# Tuning an antibody Fv against a Paenibacillus G39P-domain protein

Target sequence: MTRNELNKLFLIINNAYQNFSIDEVKMTFWHNMLEDFPFEIALSNLRQHVYTEKYPPTIADIRKPLEVELANYLQLKEATQHRLKMMEEWHYRAVIKGEAAYD

Starting Fv: VH: QVQLVESGGGLVQPGRSLRLSCAASGFTLSRYDVHWVRQVPGKGLEWVSGILVLRGSKVYADFVKGRFTIARDNAKNSLFLQMNSLRAEDTALYYCAKNNSGFEDYSFGMDVWGQGTTVTVSS VL: AIQMTQSPSSLSASVGDRVTITCRTSQTYQSLVNWYQQKPGKAPKLLIYDTDNLQSGVPSRFSGSGYGTDFTLTISSLQPEDFATYFCQQVTGRPYAFGQGTKVEIK

In silico complex, binder last:
Amino acid sequence: MTRNELNKLFLIINNAYQNFSIDEVKMTFWHNMLEDFPFEIALSNLRQHVYTEKYPPTIADIRKPLEVELANYLQLKEATQHRLKMMEEWHYRAVIKGEAAYD
Amino acid sequence: QVQLVESGGGLVQPGRSLRLSCAASGFTLSRYDVHWVRQVPGKGLEWVSGILVLRGSKVYADFVKGRFTIARDNAKNSLFLQMNSLRAEDTALYYCAKNNSGFEDYSFGMDVWGQGTTVTVSS
Amino acid sequence: AIQMTQSPSSLSASVGDRVTITCRTSQTYQSLVNWYQQKPGKAPKLLIYDTDNLQSGVPSRFSGSGYGTDFTLTISSLQPEDFATYFCQQVTGRPYAFGQGTKVEIK
């Protein structure tokens, strides 16, 4: 992946995890480790990680093999659709039924 | 047709409060990053606050300092900005906007904007 | 604080000219930058997102590029409808800083 593609991954991680810092040393190191790795697969792995893990991903979490990443992508797509439905249901309960909940 | 419509602006005295509303139509608001952005007429744009889709995180510009609260009502498909302790420098046209990103394609461009609602804070 | 410095503040050009607008971030590492067009009395319109991606429905004469702290919007052949103010926006966690704008006037 290119540096701009890696920068996008970093900004998504930073948005999803409050304790993820970005600096030039980390950018250079991660770019060297992911230079040969496809951005679209890395993005799919990141999406799955964000919805299943409370800590930021490692390089290993991003670099999963292609065949495994395709299977994980399909699982993540289904799980994300389910989670979005659950989030909508939680907001409905909080707003319509008067239950105290905040996202 | 994808649309955002802001309301709730007006003239208020310093130290008072306003609540801005943004009604979305043609898309599900909770599927996108959504933001408040303000502009003094003839001047630059300033990001105020957002709700991020990935974890539902609420984020604020530093100048807010706990005075503003962003909220989303999914049943009404609406975004809100509660503005407390208003100051003269909060006088602006307030836009709501959504990112062009959905879950499948993370991206950060704000592709749909409302026409804005004017907030004037004056003695 | 993170600042976007946009250059020039204004320019005049003829129809058919190549126009280049630059933004520099005060950050010490790479960022993504969006570009917006704004006409008087209208909301901003997204042109380029995430540095170099053309927004759907935007003419191909608009392009974005950038590396490090320097980002560029290029209009390859200026058209009469391109009279507007252009803003860059840095994408970071917080804040999403905007440039001060570049007013493009047609000679």
């Amino acid at each position: 992946m290119t540096r701009n593609e890696l920068n996008k991954l970093f900004l998504i991680i930073n948005n999803a995890y409050q304790n993820f810092s970005i600096d030039e040393v980390k950018m250079t190191f991660w770019h060297n480790m992911l230079e040969d790795f496809p951005f679209e697969i890395a993005l799919s792995n990141l999406r799955q990680h964000v919805y299943t893990e409370k800590y930021p991903p490692t390089i290993a979490d991003i670099r999963k093999p292609l065949e495994v990443e395709l299977a994980n992508y399909l699982q993540l797509k289904e799980a994300t659709q389910h989670r979005l439905k659950m989030m909508e249901e939680w907001h409905y309960r909080a707003v319509i039924k008067g239950e105290a909940a905040y996202d | 047709q994808v649309q955002l419509v802001e309301s709730g602006g007006g003239l208020v005295q310093p130290g008072r409060s306003l609540r801005l509303s943004c009604a979305a139509s043609g898309f599900t608001l909770s599927r996108y990053d959504v933001h408040w952005v303000r502009q003094v007429p003839g001047k630059g744009l300033e990001w105020v606050s957002g709700i991020l889709v990935l974890r539902g995180s609420k984020v604020y510009a530093d100048f807010v300092k706990g005075r503003f609260t962003i909220a989303r009502d999914n049943a009404k498909n609406s975004l809100f900005l509660q503005m407390n302790s208003l100051r003269a420098e909060d006088t602006a046209l307030y836009y709501c906007a959504k990112n062009n990103s959905g879950f499948e394609d993370y991206s950060f461009g704000m592709d749909v904007w409302g026409q804005g609602t004017t907030v004037t804070v004056s003695s | 604080a993170i600042q976007m410095t946009q250059s020039p503040s204004s320019l005049s050009a003829s129809v058919g000219d190549r126009v280049t607008i630059t933004c520099r971030t005060s950050q010490t590492y790479q960022s993504l930058v969006n570009w917006y067009q704004q006409k008087p009395g209208k909301a901003p319109k997204l042109l380029i997102y995430d540095t170099d991606n053309l927004q759907s429905g935007v003419p191909s004469r608009f392009s974005g590029s950038g590396y490090g702290t320097d980002f560029t919007l290029t209009i390859s052949s200026l058209q009469p409808e391109d009279f507007a103010t252009y803003f860059c926006q840095q994408v970071t966690g917080r804040p999403y800083a905007f440039g001060q704008g570049t007013k493009v006037e047609i000679k």

The target was a replicative helicase inhibitor G39P N-terminal domain-containing protein from Paenibacillus. The starting Fv sat against a mostly helical surface, with VH over Ile12, Ala16, Leu43 and Arg47, and VL over Asn7, Lys8, Leu11 and a loop around Ile22. Numbering is sequential along each chain, and residues without a VH or VL label belong to the target. Every structure and binding effect here was computed, not measured.

## Round 1

Per the model, VL Asn53Glu moved binding neither up nor down from the starting design, which remained the current lead. The pose shifted, but neither side chain held a steady target contact, so the new charge had no evident partner.

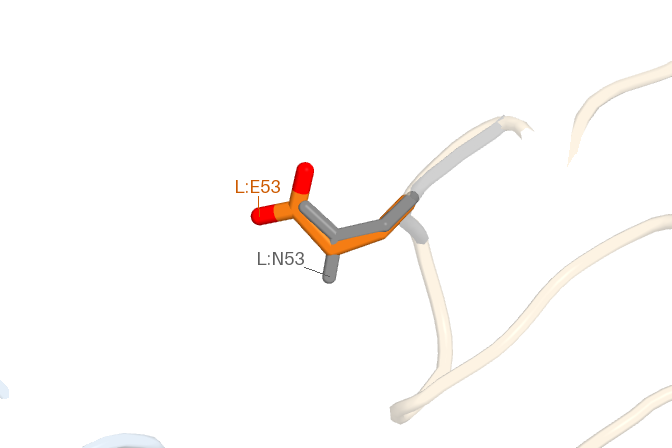
VL Asn53Glu, with no target residue near enough to draw; close-ups show old side chains in gray, new ones in orange and target residues in blue. Here and below, any dashes link polar atoms that lie close in one sampled model; a bond that most other predictions lack is treated as absent in the text.

## Round 2

The complex bearing VH Arg31Gly was likely no tighter or looser than the lead's. This CDR-H1 arginine had only grazed Glu88, which suggested that it contributed little.

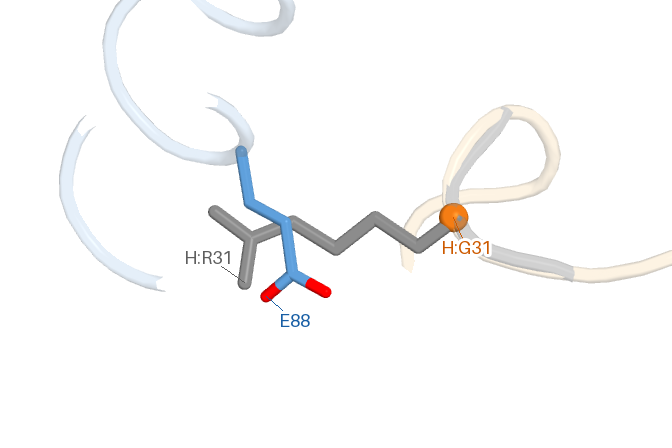
VH Arg31Gly near Glu88, with the old binder laid onto the new pose.

## Round 3

Bearing VH Phe103Asp + Glu104Gln, the Fv was predicted to bind with unchanged strength. In CDR-H3, VH Asp103 traded packing on Arg47 and Tyr51 for a salt bridge to Arg47, and both positions lost their backbone hydrogen bonds to that arginine. The ion pair may merely have offset these losses.

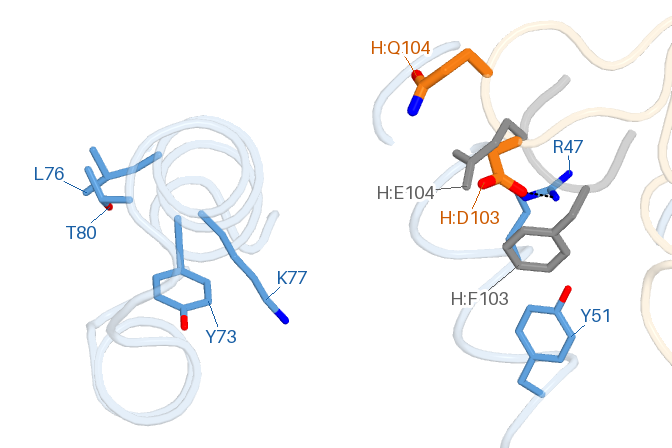
VH Phe103Asp + Glu104Gln beside Arg47 and Tyr51.

## Round 4

VL Tyr29His: no change in predicted binding. The smaller CDR-L1 ring still lay against Ile22 and Asp23 but lost Glu24, while VH Phe103 picked up Leu46. Either ring seemed able to cover this loop.

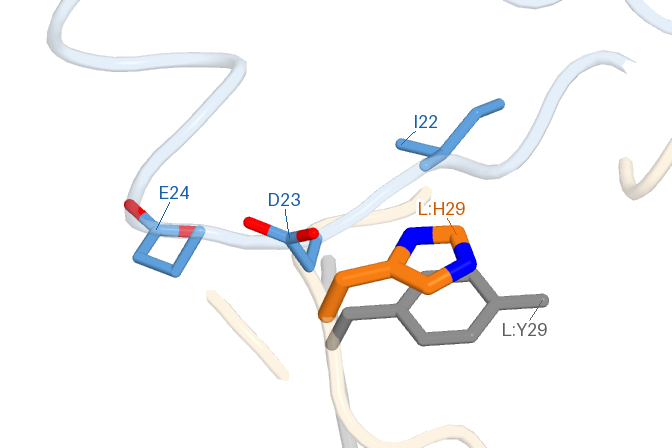
VL Tyr29His against Ile22, Asp23 and Glu24, with the old binder laid onto the new pose.

## Round 5

Modelled binding after VH Gly56Arg stayed level with the lead. Despite a shift in pose, the long cationic side chain in CDR-H2 found no lasting contact, just as glycine had found none.

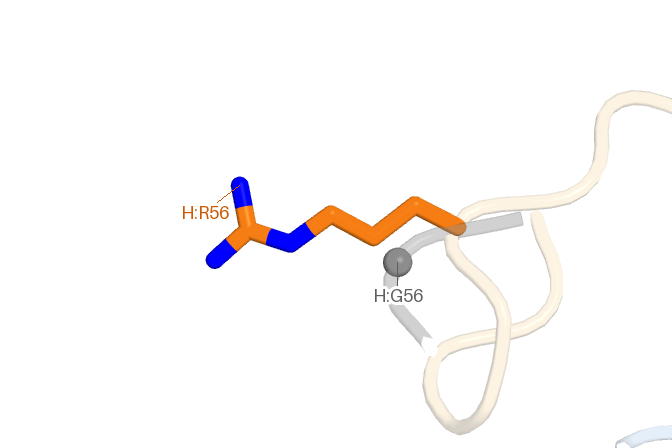
VH Gly56Arg, with no target residue near enough to draw.

## Round 6

The complex with VL Ser31Asn + Tyr96Arg was likely about as tight as the lead's. VL Asn31 brushed Asn7, as serine had. VL Arg96 turned a glancing contact with Asn15 into a hydrogen bond, and VL Gln30 gained packing on Leu11 and Ile22. Added contacts evidently did not guarantee a gain.

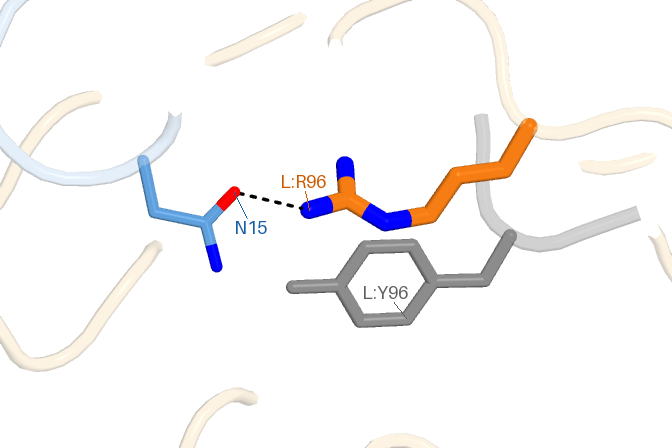
VL Tyr96Arg beside Asn15.

## Round 7

Carrying VH Tyr106Arg + VL Tyr29Arg, the Fv was predicted to bind less strongly, and the pair was dropped. VH Tyr106 had packed on Ile12 and Leu43, with a backbone hydrogen bond to Lys8, while VL Tyr29 had covered the Ile22 loop. The variant could not be placed reliably. Charged side chains plausibly suited these partly hydrophobic surfaces poorly, though neither mutation was tested alone.

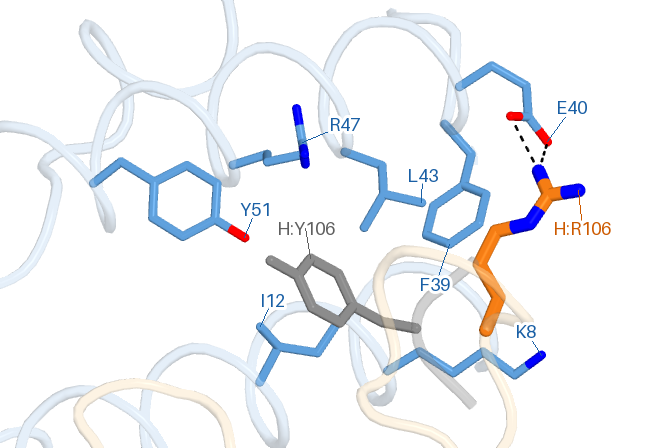
VH Tyr106Arg among Lys8, Ile12 and Leu43.

## Round 8

VH Asp105Glu: the same expected binding. Lengthening this CDR-H3 acid by one methylene left it still without a steady partner.

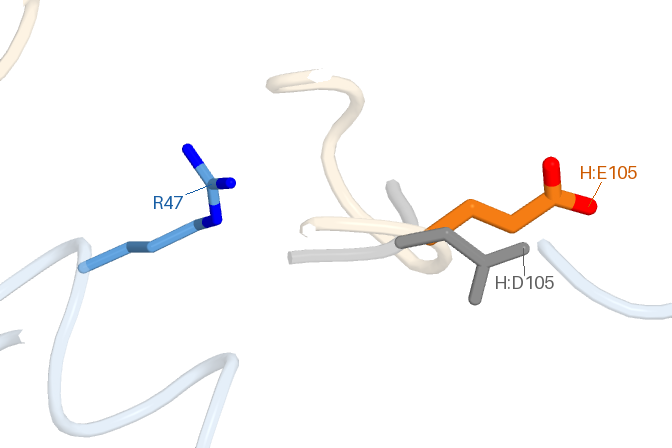
VH Asp105Glu near Arg47.

## Round 9

Per the model, VH Asp105Trp + Tyr106Phe moved binding downward, so the lead stood. One mutation put a bulky indole at a position without steady contacts, and the other removed the hydroxyl from the ring lying on Ile12 and Leu43. With no trustworthy pose, the cause remained open.

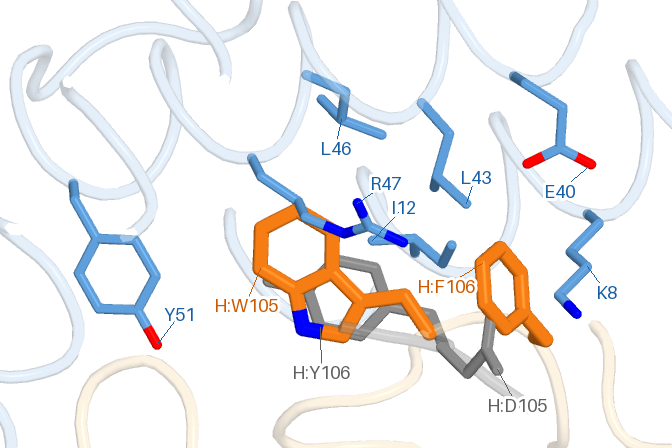
VH Asp105Trp + Tyr106Phe near Ile12, Leu43 and Arg47, with the variant laid onto the earlier pose.

## Round 10

The complex bearing VL Ser31Tyr was likely no different in strength from the lead's. The pose moved and VL Leu32 reached Asn4, but the large ring only skimmed Asn7.

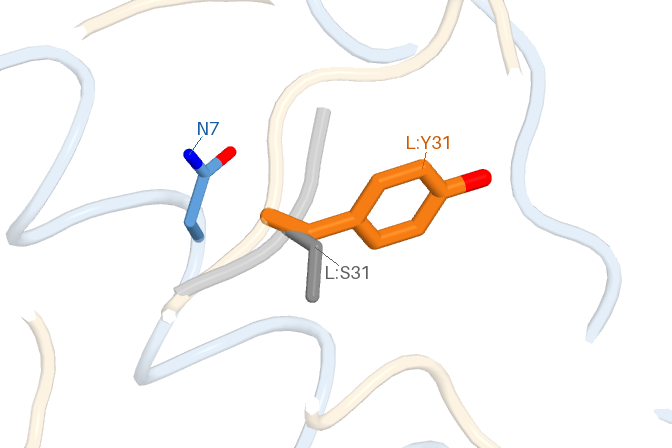
VL Ser31Tyr beside Asn7.

## Round 11

With VL Ser31Thr, the Fv was predicted to bind more strongly and became the current lead. Threonine also only skimmed Asn7, but the pose shifted and VL Gln30 packed on Ile22. That contact had appeared without benefit in round 6, so it was no sufficient explanation. Threonine's β-branch, which serine, asparagine and tyrosine lack, may have steadied CDR-L1.

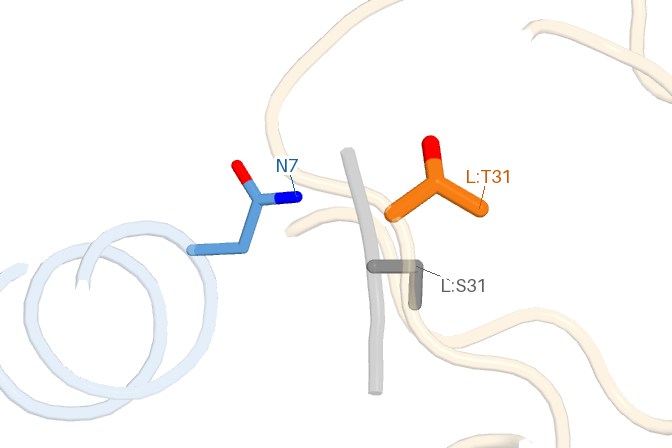
VL Ser31Thr beside Asn7.

## Round 12

VL Pro95Leu: a better binder by prediction, carried forward with VL Ser31Thr. Neither residue steadily touched the target, so freeing the CDR-L3 backbone from proline's ring probably acted indirectly. VL Thr28 gained a hydrogen bond to Glu24, and the VH Glu104 backbone gained one to Arg47. VH Leu54 replaced VH Leu52 on Asn15, while VH Arg55 let go of Val50.

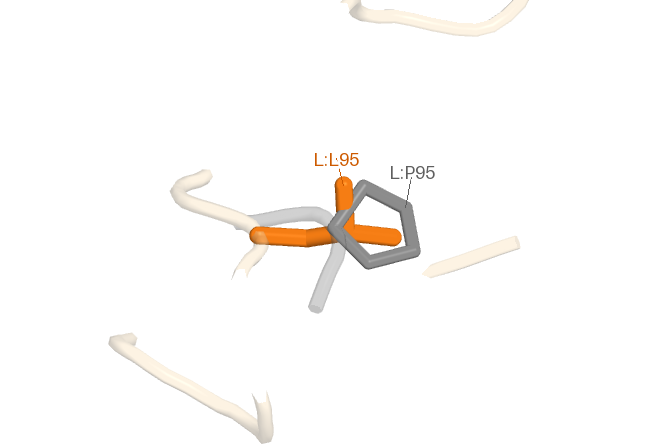
VL Pro95Leu, with no target residue near enough to draw.

## Round 13

Computed binding after VH Leu29Phe + Asn99Thr + Glu104Leu + VL Gln30Phe fell below the lead's, and the set was discarded. The first two positions stayed clear of the target, and VH Leu104 kept the backbone bond to Arg47. VL Phe30 still packed on Phe10 and Ile22 but lost Asn14 and its backbone bond to Asn7. VL Thr28 lost its bonds to Asn7 and Glu24, and VH Leu54 left Asn15. A disturbed CDR-L1 was one plausible cause.

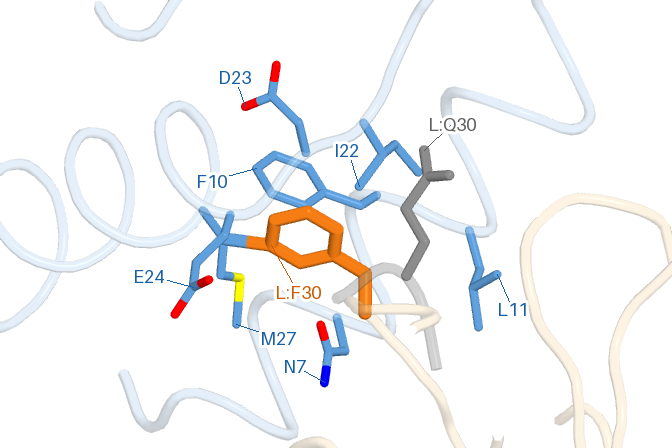
VL Gln30Phe among Asn7, Phe10 and Ile22.

## Round 14

The complex bearing VH Arg55Lys + Asp105Tyr + Phe108Gly + VL Tyr29Phe was likely far looser, leaving the lead in place. In the lead, VH Arg55 lay on Ala16, VH Asp105 grazed Arg47, and VL Tyr29 covered Ile22, Asp23 and Met27. Stripping away the VH Phe108 ring, which had packed on Leu11 and Ile12, was a natural suspect. However, the four changes were inseparable and gave no dependable pose.

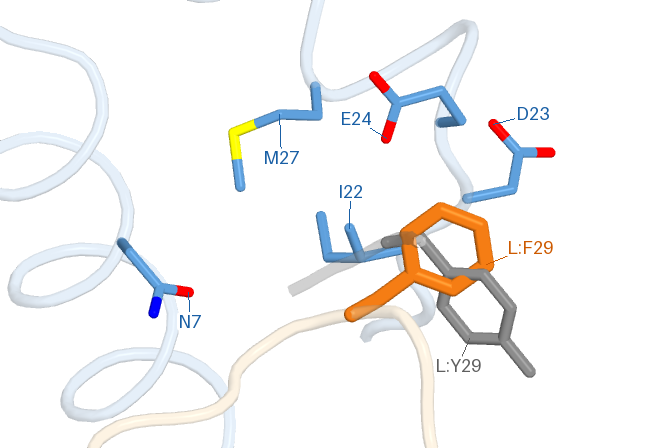
VL Tyr29Phe near Ile22, Asp23, Glu24 and Met27.

## Round 15

Bearing VL Gln30Ala + Gly93Leu, the Fv was expected to bind more strongly and took over as lead. VL Ala30 gave up Phe10 and Asn14 but kept Ile22 and the backbone bond to Asn7. In CDR-L3, VL Leu93 packed on Ile22, where glycine had only brushed Leu11, Asn14 and Asn15. The pose shifted, bringing VH Arg55 onto Tyr17 and Gln18, and VH Phe103 onto Arg47. Shrinking one side chain may have made room for the other's hydrophobic contact.

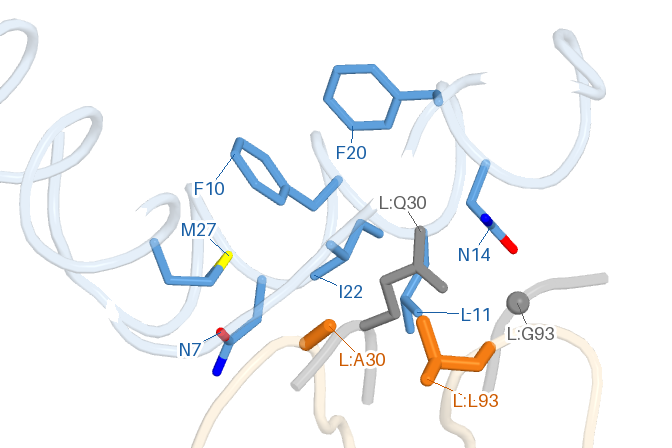
VL Gln30Ala + Gly93Leu around Asn7, Phe10 and Ile22.

## Round 16

VH Tyr106Asn + VL Thr31Ser + Thr51Arg + Val91Asp: a much worse binder by prediction, and not kept. VH Asn106 lost tyrosine's packing on Ile12 and its hydrogen bonds to Lys8 and Asn15, while VL Ser31 lost the backbone bond to Asn7. VL Arg51 settled on Asn4, and VL Asp91 put a charge beside hydrophobic Leu11. The pose shifted and CDR-H2 contacts rearranged. Several of these changes could have hurt.

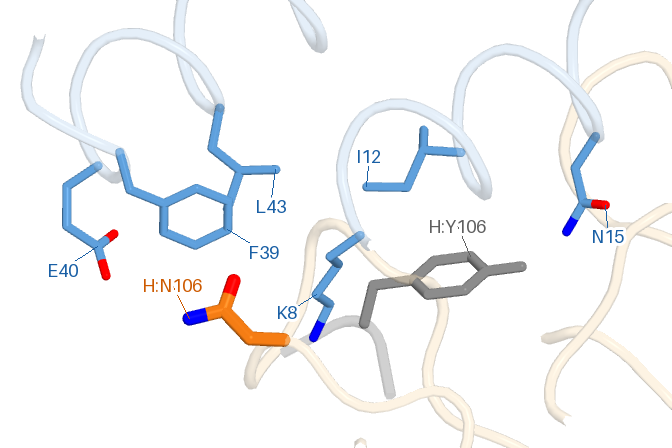
VH Tyr106Asn near Lys8, Ile12 and Asn15.

## Round 17

Per the model, VH Arg55Gly + Asn99Leu + Gly102Leu + VL Arg94Lys moved binding upward, and all four were kept. VH Gly55 gave up arginine's backbone bond to Asn15 and its packing from Asn15 to Gln18. VL Lys94 packed on Asn14 and Asn15, replacing hydrogen bonds to the backbone of Asn14 and Tyr17, and VH Tyr106 lost its bond to Asn15.

Neither new leucine steadily touched the target, yet VH Phe103 gained Leu43 and VH Phe108 gained Lys8. Better seating of CDR-H3 may have outweighed the lost polar contacts, though no single mutation could be credited.

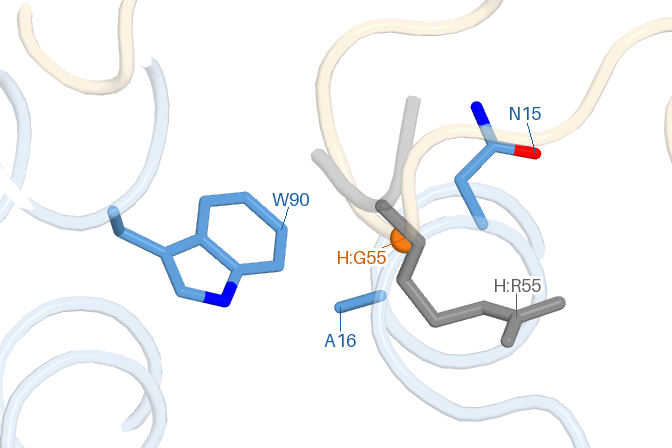
VH Arg55Gly near Asn15 and Ala16, with the old binder laid onto the new pose.

## The resulting design

The best design combined VH Arg55Gly + Asn99Leu + Gly102Leu with VL Gln30Ala + Ser31Thr + Gly93Leu + Arg94Lys + Pro95Leu. It was predicted to bind far better than the start, through a confidently modelled interface.

Final Fv: VH: QVQLVESGGGLVQPGRSLRLSCAASGFTLSRYDVHWVRQVPGKGLEWVSGILVLGGSKVYADFVKGRFTIARDNAKNSLFLQMNSLRAEDTALYYCAKLNSLFEDYSFGMDVWGQGTTVTVSS VL: AIQMTQSPSSLSASVGDRVTITCRTSQTYATLVNWYQQKPGKAPKLLIYDTDNLQSGVPSRFSGSGYGTDFTLTISSLQPEDFATYFCQQVTLKLYAFGQGTKVEIK

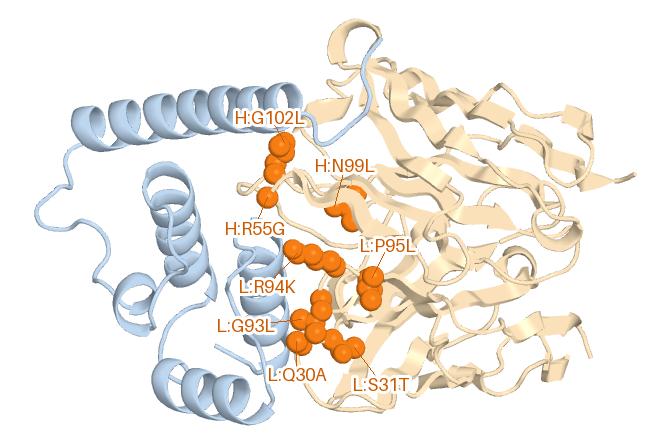
The whole final complex, with the target pale blue, the binder pale orange and side chains that differ from the start as orange spheres.

## What the predictions favored

On the helices, the predictions favored aromatic CDR-H3 side chains. VH Phe103 covered Ile12, Leu43, Leu46, Arg47 and Val50, although an earlier variant had tolerated aspartate there. VH Tyr106 and VH Phe108 engaged Lys8 and Ile12, with the latter also on Leu11. Aliphatic VL Leu32 covered Lys8 and Leu11, VH Leu54 lay on Asn15 and Ala16, and acidic VL Asp50 paired with Lys8.

Around Ile22, they favored a ring at VL position 29, a small VL Ala30 paired with hydrophobic VL Leu93, and VL Thr28 hydrogen bonding to Glu24. The backbones of VL Ala30 and VL Thr31 held Asn7. Only threonine at VL 31 and leucine at VL 95 improved predicted binding as single mutations.

The changes to avoid, all inferred from combined mutations, were replacing VH Tyr106, removing the VH Phe108 ring, placing a bulky ring at VH 105 or VL 30, and putting a charge beside Leu11. Adding charge away from the target brought no predicted benefit.